The starting design is a 93-residue helical minibinder set against a radical SAM protein from Helicobacter.

Target: MPNVLQKAYKECQRFKKRCKRYALTLLRIFFNSYHQHSKMPLSRAYLNELSNLVLITGQNCSLKCKNCANFSPYLAKTMPFYPYEEICQDLQAITEECRILHLGIQGGEFFLHPNALQILEYIANNPRIQQVTIATNATIIPKDSLLAIIKQSNKIAVRLSDYGEVNYKSAQKLESVLIAHDISHYTHRYAHGDSQWRDCGGKELTRLKDKVVQKIFEECIFGKYCLSMENGFISRCSRGVIAHLVQGFSLGANDGILVRPNAKRAFATYNAQTYAHYSSGGGDMNKNYLPSFDFPTLKRFLESPAPIEACYYCYGTSGKTIPPGVQLTPEEVKSIANANQS

Starting binder: MDDPEFRKEMDEEIPELLEKIEKVMKRLNKKAKKSKDEEEAIKYRNQAFFLQFIYEAVEIMRAVVRRFDLDEEEREFLQELLNAIEKMVEEYE

Predicted complex (target, then binder):
Amino acid sequence: MPNVLQKAYKECQRFKKRCKRYALTLLRIFFNSYHQHSKMPLSRAYLNELSNLVLITGQNCSLKCKNCANFSPYLAKTMPFYPYEEICQDLQAITEECRILHLGIQGGEFFLHPNALQILEYIANNPRIQQVTIATNATIIPKDSLLAIIKQSNKIAVRLSDYGEVNYKSAQKLESVLIAHDISHYTHRYAHGDSQWRDCGGKELTRLKDKVVQKIFEECIFGKYCLSMENGFISRCSRGVIAHLVQGFSLGANDGILVRPNAKRAFATYNAQTYAHYSSGGGDMNKNYLPSFDFPTLKRFLESPAPIEACYYCYGTSGKTIPPGVQLTPEEVKSIANANQS
Amino acid sequence: MDDPEFRKEMDEEIPELLEKIEKVMKRLNKKAKKSKDEEEAIKYRNQAFFLQFIYEAVEIMRAVVRRFDLDEEEREFLQELLNAIEKMVEEYE
């Protein structure tokens, strides 16, 4: 009896120390990133560190949100899950050049990924990835094997988005599971205060005026802090990596970076044939126009004062305030499904 | 090691800061709706949106102060962060 109580006490203290370390490290990373953008040139950039990288592992999601910034309802069926081998090789290529201080994992809904276990095993064992947050809409309870990997890692936590009536019961259930498995987590509750989404603009948004776009770009919080990678393509934000597939504009050399330009991709959005098809109306685009990743190239990209092309089709964080997590109507879902078949 | 006076001070300051952030967010959103200058409206909207993340960070700070023992370095960091956030919020008023 005393030995069991002593062991339980020690396990509780180890969990508390893990949670404290995670929270303080997250606050330090965020605060340092803010100072870099508000005070000084990016002097820490020469230390070969990324303060934050958003990893998008696929577009399939358990919710069909009307104003999803990632356009997941439009892409869920055609690009549901990127192969874990490609994701892991892309992360390896980046971490050979730099440390990632914070990796935000999302997708549509990451816990739906059939290889979520393999992805987290790689990330947990990569020493150049310091902190990891899995963002979830909390509608999926991970299997025990996935919960075990998250618990064993000292650097992975779960951030639940509680949109209210849509998912609050699911969020409470997931919270209980995470507590029972000693997993670090934080729930963001949108039900109180002015915590809201921004309407970045829909599929039909036409090209905005240059002067307006320049101001939107300069002020955009997503573009400052949410550097994103999806399907081997890095851009300033999640829209920067995929909006051209939905809104139909052409990409140019300032729009992003190919992590491994010669890699064969399961979803050929960036090979010469598929890429040229989407950009044929915009001119002489091919995979050779986008720069390949190395840290100096990323630094030049981040320092560019010019908006990326996606910004011309995006209100960014300047958009109107809207309620989070509003679901598409059945008619809207059918409309998207019919368009995807064409 | 632990400092009960630090915890008591934070328990008094953090709720006031959270309330102030909410009021400033609401005011910035109202200024954006009323602004006739589009660039000014864009600035106000983005300041208000950024404060949502600041609010979350302050809630994390509150949870850390309430739930864990803090050493001197950790207390100094949290005090520095709190002071910087207070200055930022004052600049947006």
């Amino acid at each position: 009896m005393p030995n069991v109580l002593q062991k339980a006490y020690k396990e509780c203290q180890r969990f508390k120390k893990r949670c404290k370390r995670y929270a303080l490290t997250l606050l330090r990373i965020f605060f340092n990133s803010y100072h870099q953008h508000s005070k000084m040139p990016l002097s820490r950039a020469y230390l070969n560190e990324l303060s934050n990288l958003v990893l998008i592992t696929g577009q399939n999601c358990s919710l069909k949100c009307k104003n999803c910034a990632n356009f997941s309802p439009y892409l869920a069926k055609t690009m549901p899950f990127y192969p874990y081998e490609e994701i892991c090789q892309d992360l390896q290529a980046i971490t050979e050049e730099c440390r990632i201080l914070h990796l935000g994992i999302q997708g549509g809904e990451f816990f739906l990924h059939p290889n979520a276990l393999q992805i987290l095993e790689y990330i947990a064992n990569n020493p150049r990835i310091q902190q990891v947050t899995i963002a979830t809409n909390a509608t999926i309870i991970p299997k025990d094997s996935l919960l075990a990997i998250i618990k064993q890692s000292n650097k992975i936590a779960v951030r639940l988005s509680d949109y209210g009536e849509v998912n609050y019961k699911s969020a409470q259930k997931l919270e209980s599971v995470l507590i029972a498995h000693d997993i670090s987590h934080y729930t963001h509750r949108y039900a109180h205060g002015d915590s809201q989404w921004r309407d970045c603009g829909g599929k039909e948004l036409t090209r905005l005026k240059d002067k307006v776009v320049q101001k939107i770009f300069e002020e955009c919080i997503f573009g400052k802090y949410c550097l994103s990678m999806e399907n081997g393509f890095i851009s300033r934000c999640s829209r920067g990596v995929i909006a051209h597939l939905v809104q139909g504009f052409s990409l140019g050399a300032n729009d992003g970076i190919l992590v491994r330009p010669n890699a064969k991709r399961a979803f050929a959005t960036y090979n010469a044939q598929t890429y040229a098809h989407y950009s044929s109306g915009g001119g002489d685009m091919n995979k050779n126009y986008l720069p390949s990743f190395d840290f100096p190239t990323l630094k030049r990209f981040l320092e560019s004062p010019a908006p990326i092309e996606a910004c011309y089709y995006c209100y960014g964080t300047s958009g109107k305030t809207i309620p989070p997590g509003v679901q598409l109507t059945p008619e809207e879902v059918k409309s998207i499904a019919n368009a995807n078949q064409s | 090691m632990d400092d009960p006076e630090f915890r008591k001070e934070m328990d008094e300051e953090i709720p006031e800061l959270l309330e102030k952030i909410e009021k400033v967010m609401k005011r910035l959103n109202k200024k954006a709706k009323k602004s006739k200058d589009e660039e000014e409206a864009i600035k106000y909207r983005n300041q208000a949106f950024f404060l949502q993340f600041i609010y979350e960070a302050v809630e994390i700070m509150r949870a850390v102060v309430r739930r864990f023992d803090l050493d001197e370095e950790e207390r100094e960091f949290l005090q520095e962060l709190l002071n910087a956030i207070e200055k930022m919020v004052e600049e947006y008023e």

Binder helix 2 makes most of the contacts. Its N46 hydrogen-bonds to the target's T317 and S318, its F49, F50 and F53 gather around the target's I221, and its E56 forms a salt bridge with the target's R159. Helix 3 leans on a greasy target helix bearing L24, L27 and F31.

All structures and binding effects here are computed, not measured. Each step changes the incumbent, the best binder so far.

The first step, R45E+F53M+E59Y, sharply reduces predicted binding. No reliable pose emerges to explain why. The original side chains touched the target's S318, I221 and Y186 respectively, and any of these changes could be responsible.

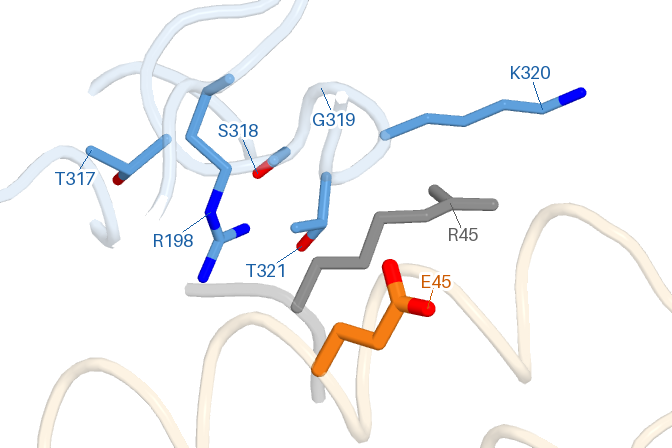
R45E near the target's R198 and S318, with the old side chain gray, the new one orange and target residues blue. Only one of the repeated predictions is pictured each time, with dashes for its possible hydrogen bonds; the discussion ignores those that don't recur across predictions.

With E22K+I60R+V64Q, predicted affinity rises. K22 gives helix 1 a salt bridge to the target's D194 and a hydrogen bond to its H192 backbone. Positions 60 and 64 previously touched target leucines, but in a shifted pose R60 hydrogen-bonds to the target's H102 and Q64 to its Q131. Longer, polar side chains seem to suit this surface, and the trio is carried forward.

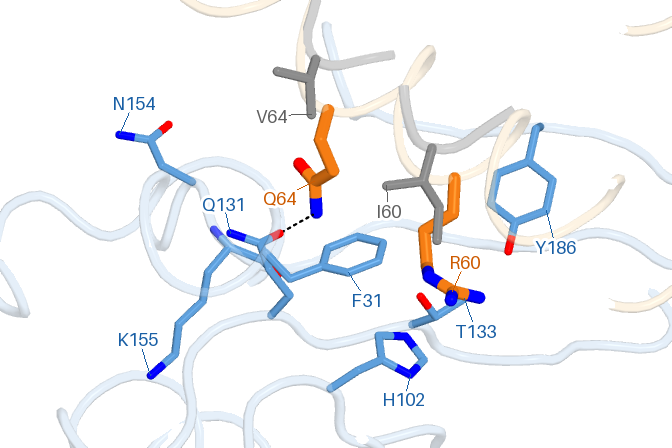
I60R+V64Q near the target's H102 and Q131, with the old binder laid onto the new pose.

Q52D+F68M+Y92W leaves predicted binding essentially unchanged. D52 keeps a hydrogen bond to the target's S195 and trades its Q196 contacts for a bond to H188, perhaps an even exchange. M68 gives up the phenylalanine's contacts with the target's Y34 and N154, while W92 finds no lasting partner.

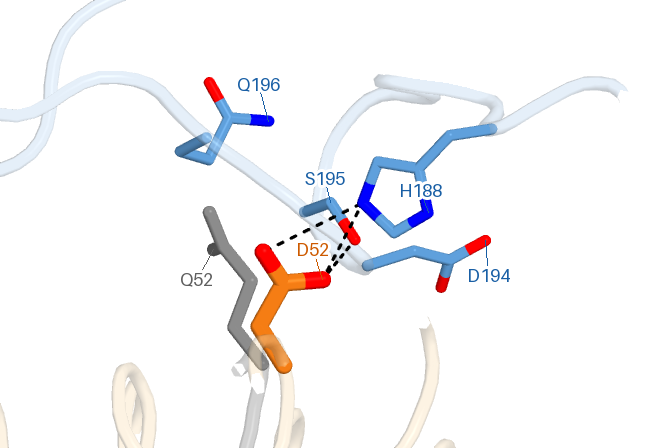
Q52D beside the target's H188, S195 and Q196.

F50L+E56D+F68Y+L81K is predicted to be tolerated, without displacing the incumbent. L50 still meets the target's I221 and Y225, and the shorter D56 still pairs with its R159. Y68 adds hydrogen bonds to the target backbone at K155 and I156, possibly offsetting the hydrophobic contacts lost at binder position 81.

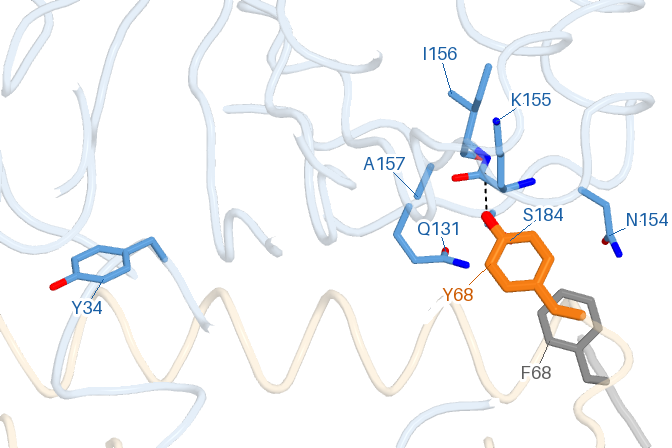
F68Y near the target's N154, K155 and I156.

Predicted affinity falls with E59V+F68H+E91W. Valine stays against the target's Y186 but cannot keep the glutamate's hydrogen bond to H188, and neither H68 nor W91 settles against the target. The pose moves and binder K22 loses its bond to the target's H192, so the cost may be spread out.

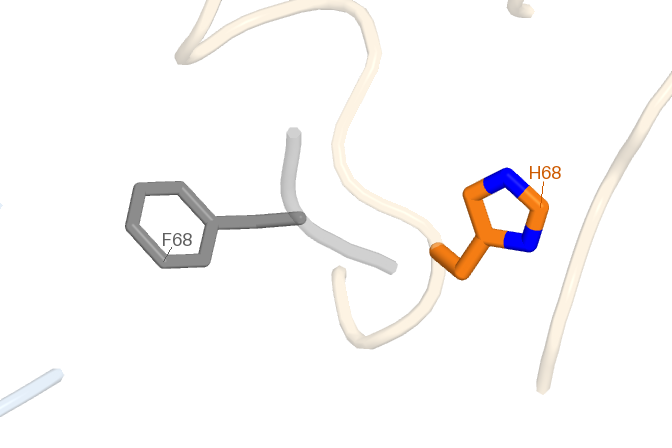
F68H, with the old binder laid onto the new pose and no target residue near enough to draw.

R45W+N46Y+E56D+M61K is predicted to be severely damaging, and the binder has no dependable placement. R45 and N46 had hydrogen-bonded to the target loop from T317 to G319, where bulky aromatics may not fit. E56D was tolerated earlier, making it a weaker suspect, but M61K also puts a charge where methionine touched the target's F30.

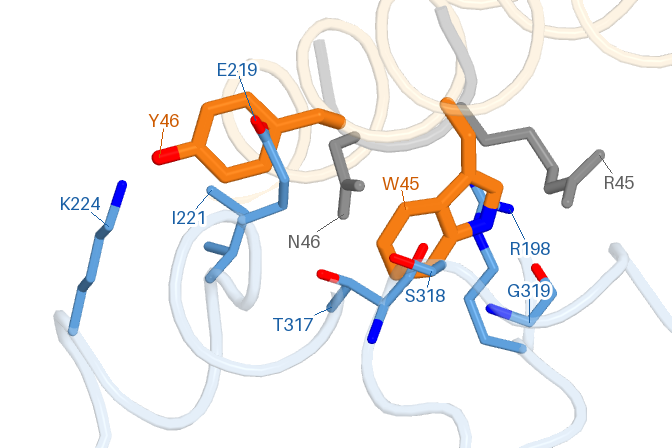
R45W+N46Y near the target's T317, S318 and G319, with the variant laid onto the incumbent's pose.

For I42V+F77L+E80F, predicted binding holds steady. V42 touches the target's S318 as isoleucine did. Helix 3 finds different partners: position 77 moves from around the target's L26 and F30 to its C12, F15 and C19, and F80 meets its A8 and E11. This side of the interface appears to allow several arrangements.

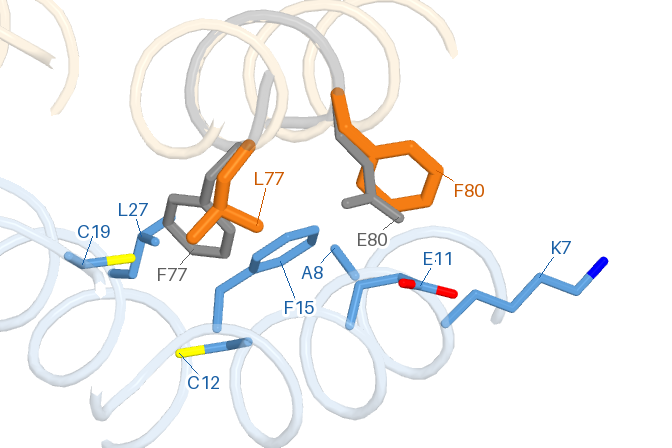
F77L+E80F near the target's A8, E11, F15 and C19, with the old binder laid onto the new pose.

Y55R+F68T+E80M also makes little predicted difference. Tyrosine already hydrogen-bonded to the target's D194, so the arginine's salt bridge may simply replace one useful interaction with another. T68 and M80 make no steady contact.

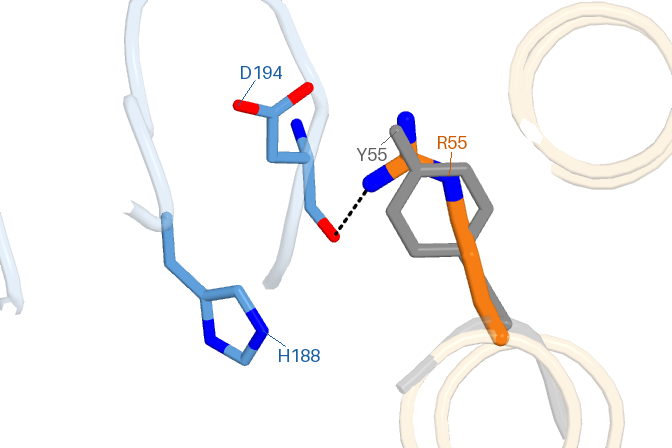
Y55R beside the target's H188 and D194.

Predicted binding is reduced by I42A+F50L+Q52V+M61L. A42 and L50 keep their main partners, V52 cannot hydrogen-bond to the target's S195 or Q196 as glutamine did, and position 61 slides from the target's F30 to L26. In the shifted pose, binder K22 and N29 lose their polar links to the target loop from H192 to Q196, which may matter more than any single replaced side chain.

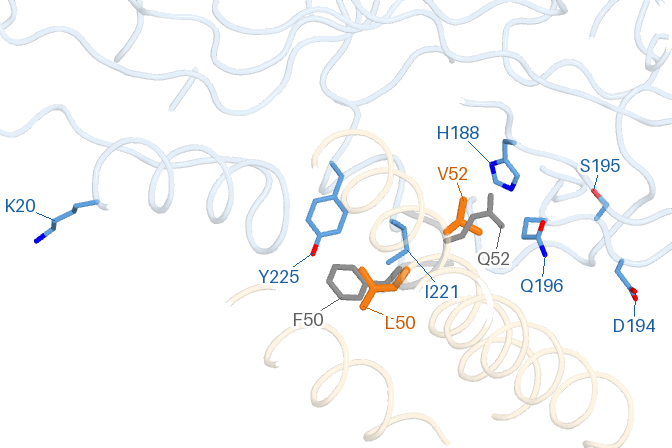
F50L+Q52V near the target's S195, Q196, I221 and Y225.

A48L+F50I+L70F+E74D is predicted to be tolerated, with no clear gain. I50 keeps a hydrophobic contact with the target's I221, and D74 forms a salt bridge with its K20. The larger L48 and F70 only graze the surface.

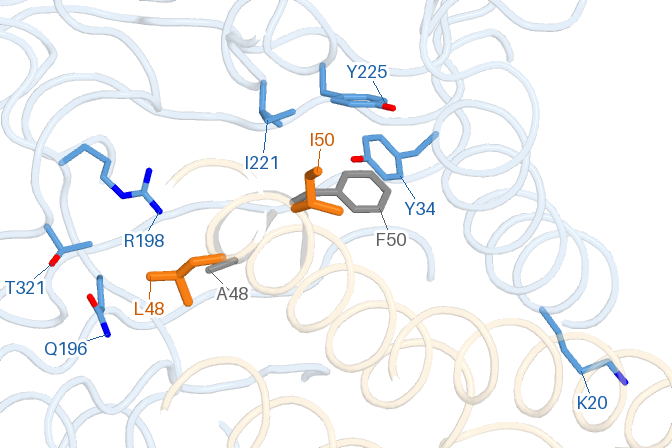
F50I+A48L near the target's Q196, R198, Y34 and I221.

I42S+Q52V+E59Q+D69G improves predicted binding. S42 hydrogen-bonds to the target's E219 and S318, which isoleucine could not do. Q59 stays against the target's Y186 and, though it loses the H188 bond, removes a negative charge near D194. V52 rests against the target's S195 and Q196, G69 makes no lasting contact, and binder Q64 gains bonds to the target's N154 and S184.

No change can claim sole credit. Q52V also appeared in a losing set, and E59V removed the same charge in another, so context evidently matters. This design becomes the incumbent.

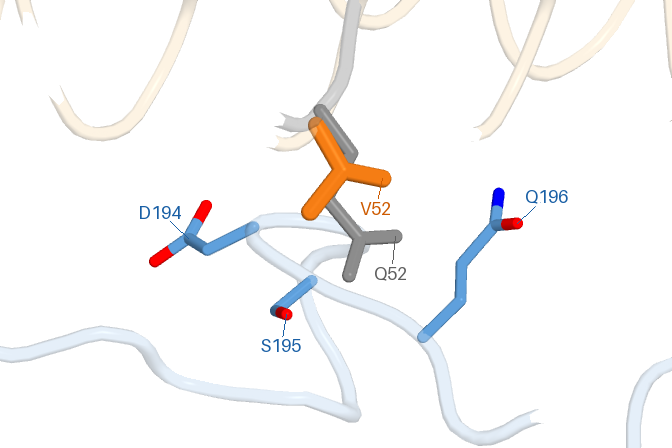
Q52V beside the target's D194, S195 and Q196.

With F50Y+E73Y+E74A+I85Q, predicted affinity falls. Y50 keeps the target's I221 and Y225 as neighbors, but positions 73, 74 and 85 all drop out of contact, and binder L81 leaves the target's L26. A looser helix 3 is a plausible cause, particularly with polar glutamine replacing the isoleucine that touched the target's F30.

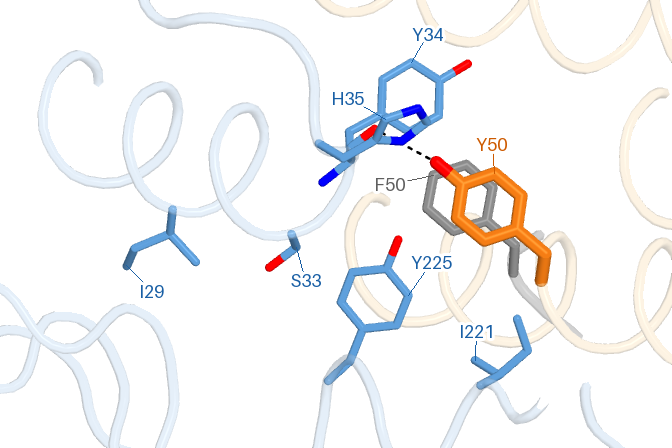
F50Y near the target's Y34, I221 and Y225.

K43I+E56Y+R60Y+E74R leaves predicted binding about where it was. Y56 gives up the salt bridge to the target's R159 but lies against it and hydrogen-bonds to S195. Y60 reaches the target's F30 and F31 and bonds to Q131 and K155, perhaps compensating. I43 remains peripheral, and R74 meets the target's Y34.

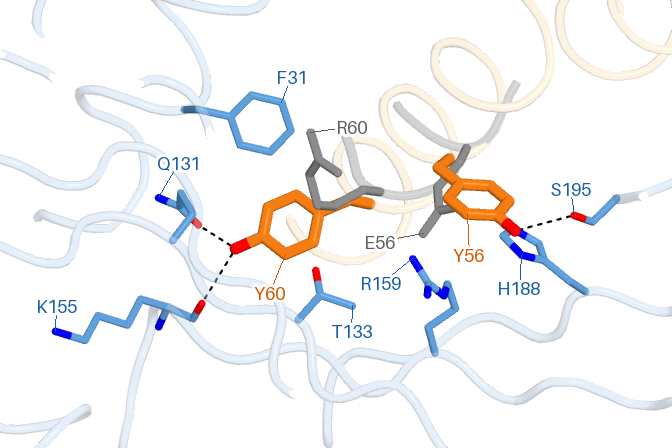
R60Y+E56Y near the target's F31, Q131, R159 and S195.

R45Y+N46T+E56Q causes a steep fall in predicted affinity, leaving no trustworthy pose. Q56 cannot form the salt bridge to the target's R159, but neither could the tolerated Y56. Suspicion therefore rests more on binder positions 45 and 46 and their hydrogen bonds around the target's S318.

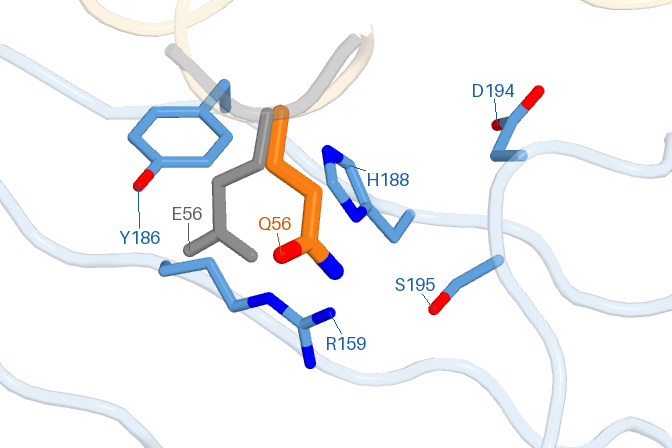
E56Q near the target's R159 and Y186, with the variant laid onto the incumbent's pose.

The best design combines E22K+I60R+V64Q with I42S+Q52V+E59Q+D69G. Its predicted binding is greatly improved over the start, and its interface is modelled with confidence.

Final binder: MDDPEFRKEMDEEIPELLEKIKKVMKRLNKKAKKSKDEEEASKYRNQAFFLVFIYEAVQRMRAQVRRFGLDEEEREFLQELLNAIEKMVEEYE

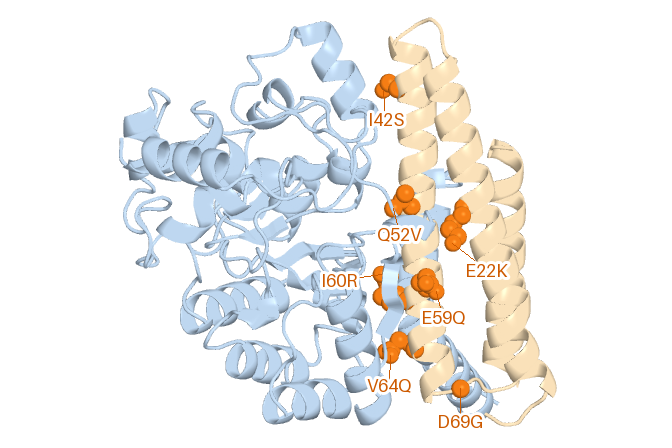
The final complex, with the target pale blue, the binder pale orange and side chains that differ from the start as orange spheres.

The predictions favor a binder anchored through helix 2, with R45 and N46 hydrogen-bonding to the target loop around S318 and a small polar S42 alongside. They favor hydrophobic side chains at binder positions 49, 50 and 53 against the target's I221, with phenylalanine, leucine or isoleucine all workable at 50. Around that core, the preferred set includes K22 for the target's D194, Q59 against its Y186, and long hydrogen-bonding side chains at 60 and 64 for its H102 and Q131. Binder position 56 can face the target's R159 with an acid or, alongside Y60, a tyrosine.

Helix 3 has more freedom, though the predictions favor keeping hydrophobic contact with the target's L26, L27 and F30. Avoid pulling helix 1 away from the target's D194 loop, and above all avoid replacing R45 or N46: every variant that changed either lost a reliable pose, although neither was changed alone.